A tyrosine near the C-terminus marks the site on the target, a CdiI immunity protein domain-containing protein from Pseudomonadota, that a nanobody addresses here. All structures and binding effects described are computed predictions, not experimental findings.

Target: MRNDPAYLASLGELATLKNAIGAWFHQDAYLDFASDEDVWDDMFAGHDSEARQLLMAQIAALLQRSDDAIVGLWNSQAHSHTFASGAEARHFFGSMLEYFYGRGHVA

Starting nanobody: DVQLQESGGGLVQAGGSLRLSCAASGSFRGFVAVGWWRQAPGKEREFVARIFVTGSIKLADSVKGRFTISIDSAENTLALQMNRLKPEDTAVYYCFAFLATDYWGQGTQVTVSS

A model of the two together, with the target as the first chain:
């Protein structure tokens, strides 16, 4: 499913990000991982260099959208939990992106 | 792809101020991070300040309280306001941006005389 071309095409814009959210934030994610950062570490490790670059660029693109669009993407893909508000979803994606950025940059 | 060009460097007396600007060939909007680094002779390039796509700002401890970083969206420029300059601020200052890869300007010289 994750690498199925027909499935990826069905995701449309921001496909790399949508696929990653669906794959890592499944209903049992926090049985498998102890924290957000543990999920993020595994997600980053599960993408090669080019996919990591695309993932980060797509998160940055998502963060340019409204709070409603951000939480809408999350609700369409994630099965682990929901956010109480679009602002909380925005904060989560921002934190995740900053965590990924720190893997390759000292500041 | 993206071209970055710094301006505003020069010679200034200790205690003075300078404002650096960085123009981009594209928009700064949507970059993961944009900022400033500097390199003094014989030293490694060091972080000065950055704005993250979330709006979060980070400044190096050595410049906190003296430098301010901002984006002028109307003119699509990244600015670094440098106040209370010290001789140890003497360096080439580089504009930096990251989206999928790192982008660097050619640098602008700042020289602070005592």
């Amino acid at each position: 499913m994750r690498n199925d071309p027909a499935y990826l095409a069905s995701l449309g814009e921001l496909a790399t990000l949508k696929n990653a959210i669906g794959a890592w934030f499944h209903q049992d994610a926090y049985l498998d991982f102890a924290s957000d950062e543990d999920v993020w570490d595994d997600m980053f490790a599960g993408h090669d260099s080019e996919a990591r670059q695309l993932l980060m660029a797509q998160i940055a693109a998502l963060l340019q959208r409204s709070d409603d669009a951000i939480v809408g993407l999350w609700n369409s893909q994630a099965h682990s939990h929901t956010f109480a508000s679009g602002a909380e979803a925005r904060h989560f994606f921002g934190s995740m992106l900053e965590y990924f950025y720190g893997r390759g940059h000292v500041a | 792809d993206v071209q970055l060009q710094e301006s505003g460097g020069g010679l200034v007396q200790a205690g003075g101020s300078l404002r650096l600007s960085c123009a981009a060939s594209g928009s700064f909007r949507g970059f993961v991070a944009v900022g400033w680094w500097r390199q003094a002779p014989g030293k490694e390039r060091e972080f000065v300040a950055r704005i993250f796509v979330t709006g979060s700002i980070k400044l190096a401890d050595s410049v906190k309280g003296r430098f301010t970083i901002s984006i002028d969206s109307a003119e699509n420029t990244l600015a670094l306001q440098m106040n209370r300059l010290k001789p140890e601020d003497t360096a080439v200052y580089y504009c930096f941006a990251f989206l999928a890869t790192d982008y660097w300007g050619q640098g602008t010289q700042v020289t602070v005389s005592s």

Numbering is sequential along each chain, not an antibody scheme. The tyrosine, Tyr101, shares a helix with Gly94, Leu97 and Glu98; the site also includes a helical stretch from Gln53 to Gln64 and the terminal loop, His105 to Ala107. At the start, binder Val32 and Ala33 (CDR1), Phe52 (CDR2) and Phe98 (CDR3) surround Tyr101, while binder Arg50 forms a salt bridge with target Glu98. Each round makes substitutions in the working design, the best so far, and is judged against it.

## Round 1: G30M and D102E

The G30M/D102E variant is predicted to be a worse binder than the starting design. In CDR1, methionine packs against target Gln64, which glycine only grazed. In CDR3, however, the longer glutamate loses aspartate's hydrogen bond to target His105. That loss, or the loss of glycine's flexibility, may outweigh the new packing.

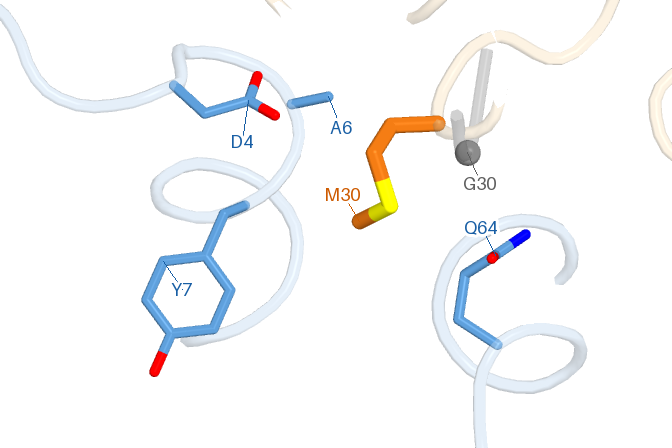
G30M near target Gln64, with the old binder overlaid on the new pose; close-ups show old side chains gray, new ones orange and target residues blue. Only one of the repeated predictions is pictured each time, with dashes for its possible hydrogen bonds; the discussion ignores those that don't recur across predictions.

## Round 2: F52L and T101Q

With F52L and T101Q, the target should be held more tightly, according to the model. Leucine keeps phenylalanine's packing on target Glu98 and Tyr101 but releases Leu97, while binder position 101 makes no lasting contact in either form. Binder Val32, Val53 and Phe98 newly reach target Met56, Ala60 and Gln53, respectively, although the Arg50 salt bridge and Asp102 hydrogen bond disappear. The smaller leucine may let the loops settle across both helices. Both substitutions enter the working design.

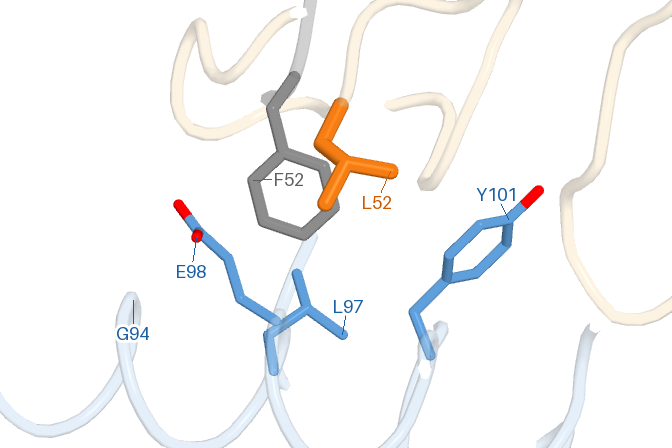
F52L beside target Leu97, Glu98 and Tyr101.

## Round 3: V32N, A100L and D102S

Applied together, V32N, A100L and D102S are predicted to be highly detrimental, and no reliable complex emerges. Binder Ala100 and Asp102 had only marginal contacts, whereas Val32 lay against target Met56, Leu97 and Tyr101. A polar amide in that hydrophobic patch is a plausible cause, though not an isolated one.

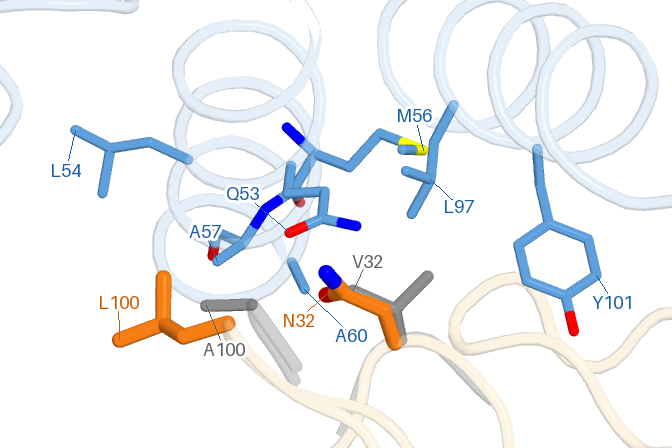
V32N and A100L, overlaid on the earlier pose, near target Met56, Ala57 and Leu97.

## Round 4: L52P and V53R

L52P and V53R are expected to weaken binding greatly, leaving the pose uncertain. Proline could distort CDR2 where leucine covered target Glu98 and Tyr101, and arginine brings a long, charged chain where valine met the small target Ala60.

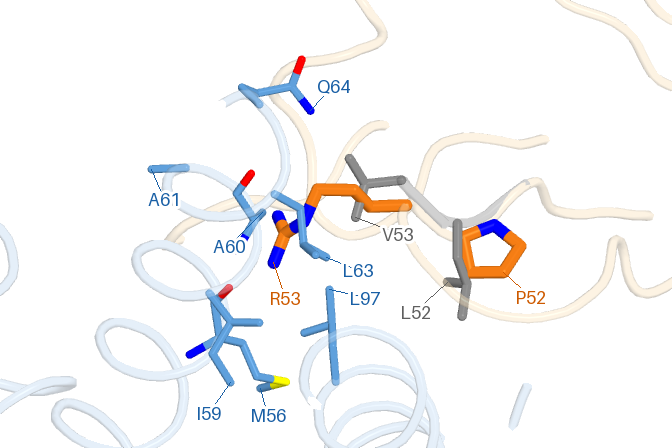
L52P and V53R, overlaid on the earlier pose, near target Ala60 and Leu97.

## Round 5: R29T, T54Y and F98Y

In the model, R29T, T54Y and F98Y appear to impair binding severely, with no dependable pose. Binder Arg29 was peripheral and Phe98 gains only a hydroxyl. Binder Thr54, however, sat against target Gly94 and hydrogen-bonded to Glu98, a close approach that may leave no room for a ring.

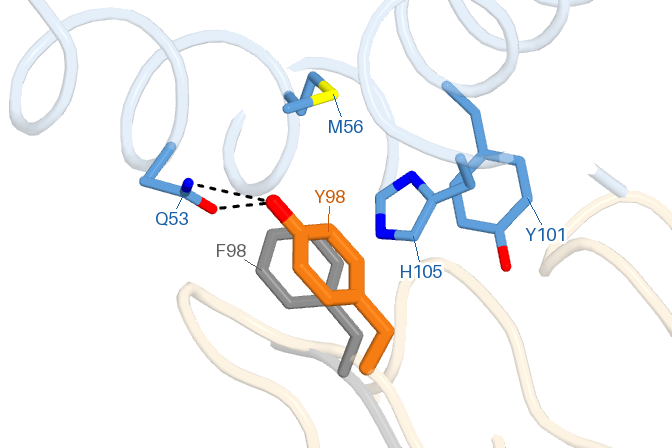
F98Y among target Gln53, Met56, Tyr101 and His105.

## Round 6: R29Q, V32I and S56K

The R29Q/V32I/S56K variant is predicted to bind far worse than the working design. Glutamine, like arginine, only brushes target Gln64, and isoleucine keeps valine's partners. Lysine even gains a salt bridge to target Glu98, while binder Val53 leaves target Ala60. These contacts do not explain so large a decline.

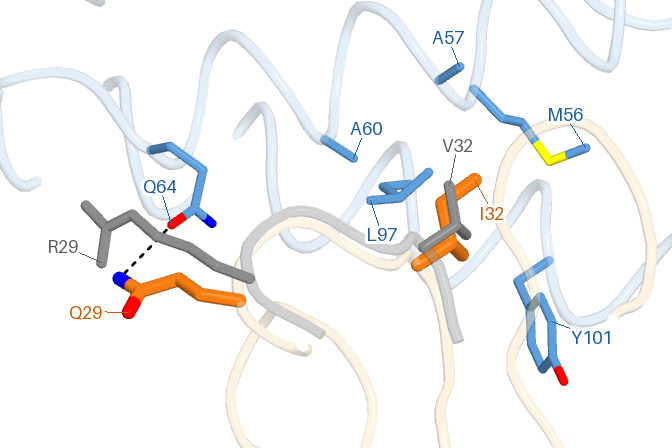
V32I and R29Q near target Met56, Gln64, Leu97 and Tyr101.

## Round 7: R50D, T54M and K58R

Should R50D, T54M and K58R be adopted, a weaker hold on the target is predicted. Aspartate loses arginine's hydrogen bond to the backbone of target Ala107, and binder position 58 remains marginal. Methionine spreads over target His91, Gly94 and Glu98, bonding to the last through its own backbone. Contacts with target Gln53, Met56 and Ala60 are lost, suggesting a shift away from that helix.

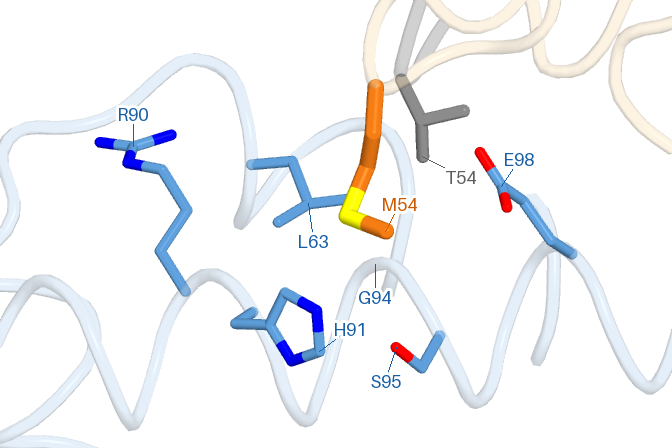
T54M beside target His91, Gly94 and Glu98.

## Round 8: L52W and A100N

Applied to this binder, L52W and A100N are predicted to be very harmful, and the complex cannot be placed with confidence. Binder Ala100 scarcely reached the target. Tryptophan may be too bulky for the space leucine occupied against target Glu98 and Tyr101.

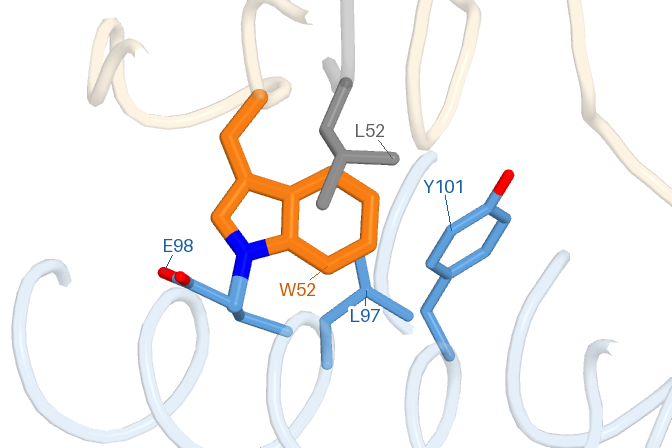
L52W beside target Leu97, Glu98 and Tyr101.

## Round 9: K58S and F98Y

K58S and F98Y are expected to weaken binding. Serine gives up lysine's faint contact with the target's terminal loop, and binder Arg50 trades its bond to target Ala107 for packing on Tyr101. The new tyrosine retains target Met56, Tyr101 and His105 but loses Gln53, and its hydroxyl gains no hydrogen bond in compensation.

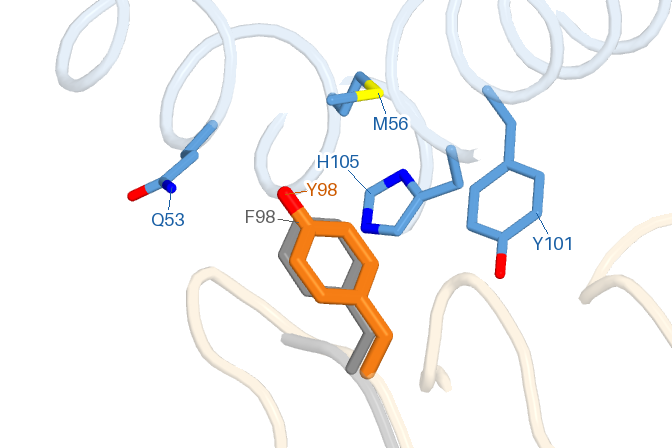
F98Y with target Gln53, Met56, Tyr101 and His105.

## Round 10: T54N, S56H and F98M

T54N, S56H and F98M appear to improve predicted binding. Asparagine keeps threonine's hydrogen bond to target Glu98 and adds another to the backbone of Gly94, which has no side chain to shield it. Histidine bonds to and packs on Glu98, which serine hardly reached. Methionine preserves phenylalanine's partners, and the backbone of binder Leu99 now bonds to target Gln53. The added hydrogen bonds plausibly account for the gain, and all three substitutions are carried forward.

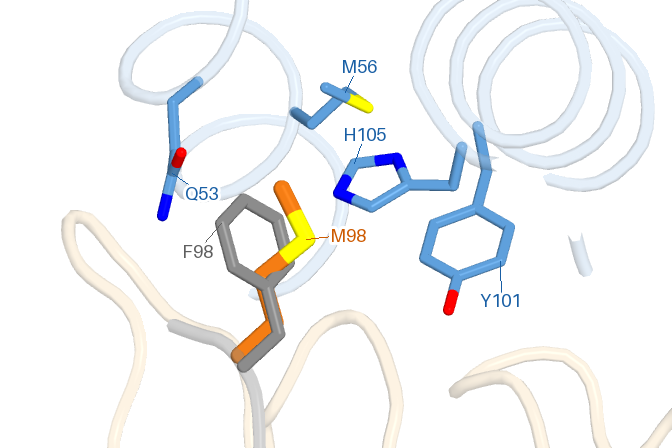
F98M among target Gln53, Met56, Tyr101 and His105.

## Round 11: N54T and M98Y

The N54T/M98Y variant is modelled as a poorer binder than the working design. Threonine still bonds to target Glu98 but only packs against Gly94. Tyrosine keeps target Tyr101 and His105 while losing methionine's contacts with Gln53 and Met56. The binder thus gives up an anchor on each helix, and either loss could matter.

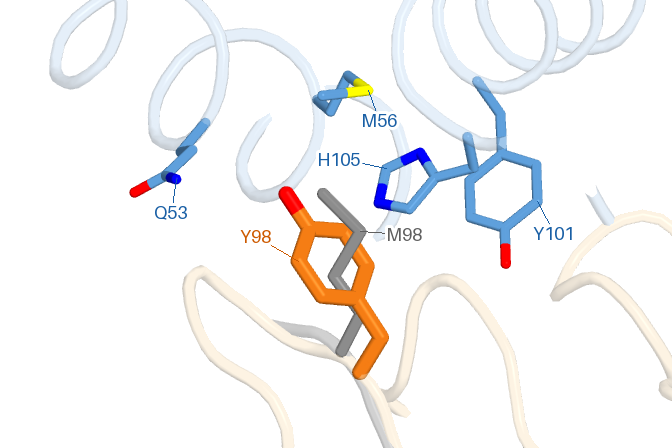
M98Y among target Gln53, Met56, Tyr101 and His105.

## Round 12: N54Y, M98V and A100V

With N54Y, M98V and A100V, the predicted hold is far weaker, and no credible pose remains. Tyrosine displaces the amide that bonded to target Gly94 and Glu98, and valine is probably too short to span target Gln53 to His105 as methionine did. Binder Ala100 had contributed through its backbone, bonding to Gln53.

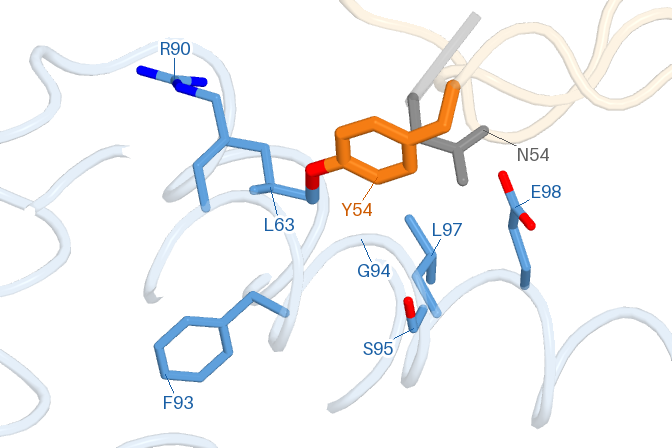
N54Y near target Gly94, Leu97 and Glu98.

## Round 13: V32I and A100V

Together, V32I and A100V are predicted to be roughly neutral, so the working design stays. Isoleucine keeps target Met56 and Ala57 but loses Leu97, while the new valine retains alanine's backbone bond to target Gln53. Both seem tolerable, which points toward their companion substitutions in rounds 6 and 12.

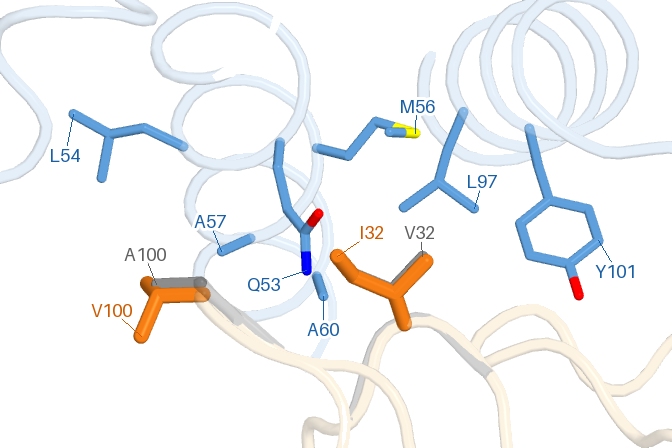
V32I and A100V near target Gln53, Met56, Ala57 and Leu97.

## Round 14: R50Y, H56N and D102E

R50Y, H56N and D102E are expected to weaken binding sharply. Tyrosine packs on target Tyr101 and Val106 but loses arginine's bond to Ala107. Asparagine keeps histidine's bond to target Glu98 without its packing, and glutamate bonds to target His105 instead of Gln53. Binder Asn54 also loses its bond to target Gly94, so the added aromatic packing seems a poor exchange for bonds to the target's backbone.

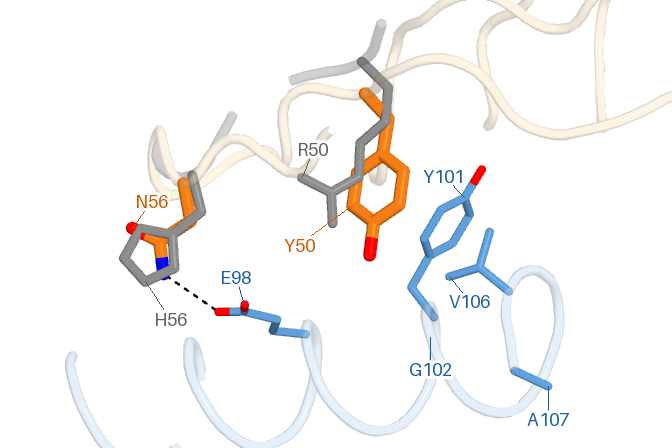
R50Y and H56N near target Glu98, Tyr101, Val106 and Ala107.

## Round 15: L52R, V53L and D102L

L52R, V53L and D102L appear, in the model, to impair binding profoundly, leaving no trustworthy pose. Arginine puts a charge where leucine packed on target Glu98 and Tyr101. The leucine at binder position 53 may crowd target Ala60 and Leu97, and the one at 102 cannot reproduce aspartate's bond to target Gln53.

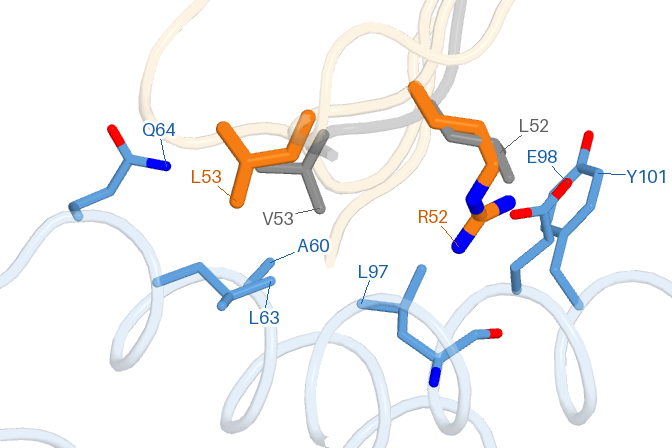
L52R and V53L, overlaid on the earlier pose, near target Ala60, Glu98 and Tyr101.

## Round 16: H56S, M98Y and A100L

The H56S/M98Y/A100L variant is predicted to be a better binder and becomes the working design. Serine keeps histidine's bond to target Glu98. Leucine replaces alanine's backbone bond with packing on target Gln53, Leu54 and Ala57. Tyrosine retains all of methionine's partners and, unlike in rounds 9 and 11, hydrogen-bonds to Gln53, perhaps because the new leucine helps position CDR3. Binder Arg29 also bonds to target Gln64, while binder Leu99 and Asp102 lose their bonds to Gln53.

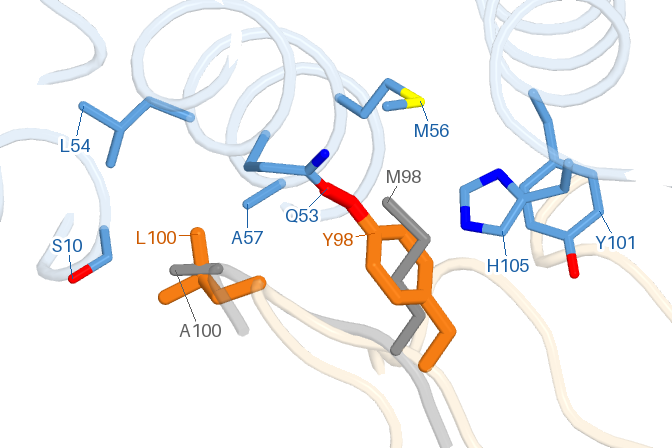
M98Y and A100L near target Gln53, Leu54, Ala57 and Tyr101.

## Round 17: R29F, S56N and Y98F

Should R29F, S56N and Y98F be adopted, the target is expected to be held more weakly. At binder position 29, only a backbone bond to target Gln64 remains in place of arginine's bonds and packing. Asparagine maintains serine's bond to target Glu98, but binder Phe98, lacking the hydroxyl, loses target Gln53. The two glutamines therefore seem the likelier source of the decline.

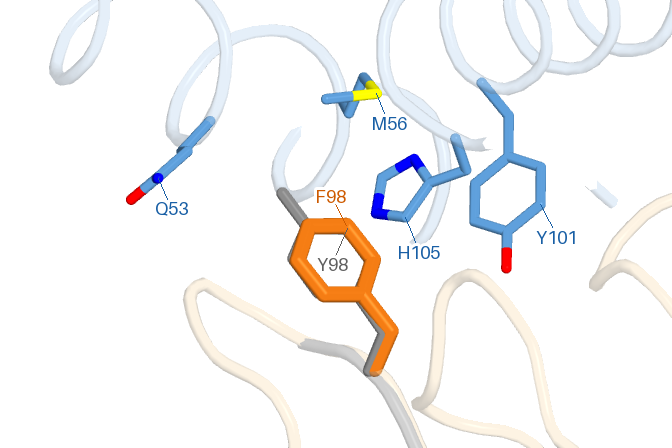
Y98F among target Gln53, Met56, Tyr101 and His105.

## Round 18: F96L, Y98N and L100F

Applied to the working design, F96L, Y98N and L100F are predicted to be detrimental. Binder position 96 stays marginal. Asparagine still bonds to target Gln53 but packs only on Tyr101, and phenylalanine keeps target Leu54 and Ala57 while losing Gln53. Binder Arg50 regains its salt bridge with target Glu98, which apparently cannot offset the lost packing.

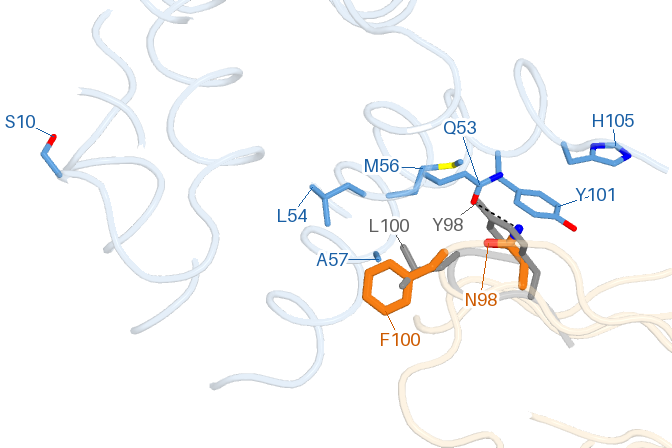
Y98N and L100F near target Gln53, Leu54, Met56 and Tyr101.

## Round 19: L52K and Y98N

L52K and Y98N are expected to weaken binding drastically, with no convincing pose. Both replace large side chains packed on target Tyr101 with more polar ones. Since binder Asn98 still permitted a pose in round 18, lysine is the stronger suspect, despite the nearby target Glu98.

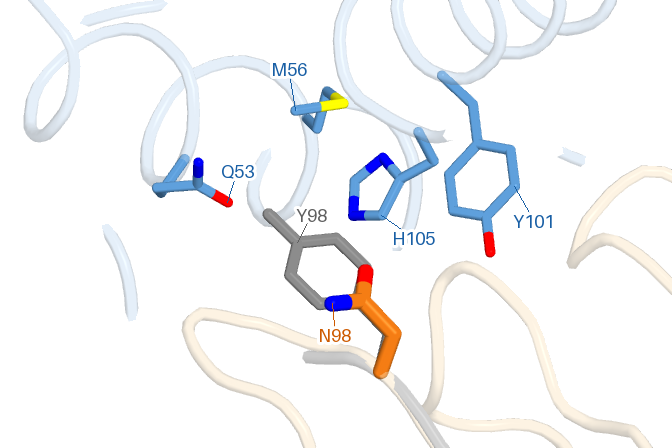
Y98N, overlaid on the earlier pose, among target Gln53, Met56, Tyr101 and His105.

## What the target favors

The best design overall comes from round 16 and carries F52L, T54N, F98Y, A100L and T101Q. It is predicted to bind far better than the start, with a confidently modelled interface.

Final nanobody: DVQLQESGGGLVQAGGSLRLSCAASGSFRGFVAVGWWRQAPGKEREFVARILVNGSIKLADSVKGRFTISIDSAENTLALQMNRLKPEDTAVYYCFAYLLQDYWGQGTQVTVSS

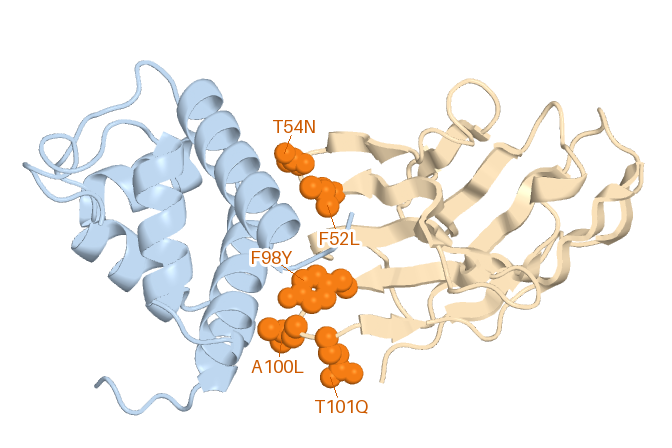
The final complex, with the target pale blue, the binder pale orange and side chains differing from the start as orange spheres.

The predictions favor hydrophobic cover for target Met56, Leu97 and Tyr101: valine or isoleucine at binder position 32, leucine at 52, and a large side chain at 98. Tyrosine suits position 98 when it also bonds to target Gln53, as it does alongside binder Leu100, which covers target Gln53, Leu54 and Ala57. Binder Val53 suits the small target Ala60.

Around this core, the predictions favor hydrogen bonds: binder Asn54 to target Gly94 and Glu98, serine or histidine at binder position 56 to Glu98, binder Arg29 to target Gln64, and binder Arg50 to the backbone of target Ala107. Salt bridges to Glu98 accompany no improvement. Because substitutions always come in combination, the cautions are inferences, but the predictions argue against proline, tryptophan or positive charge at binder position 52, bulky residues at 53 and 54, short ones at 98, and a polar residue at 32.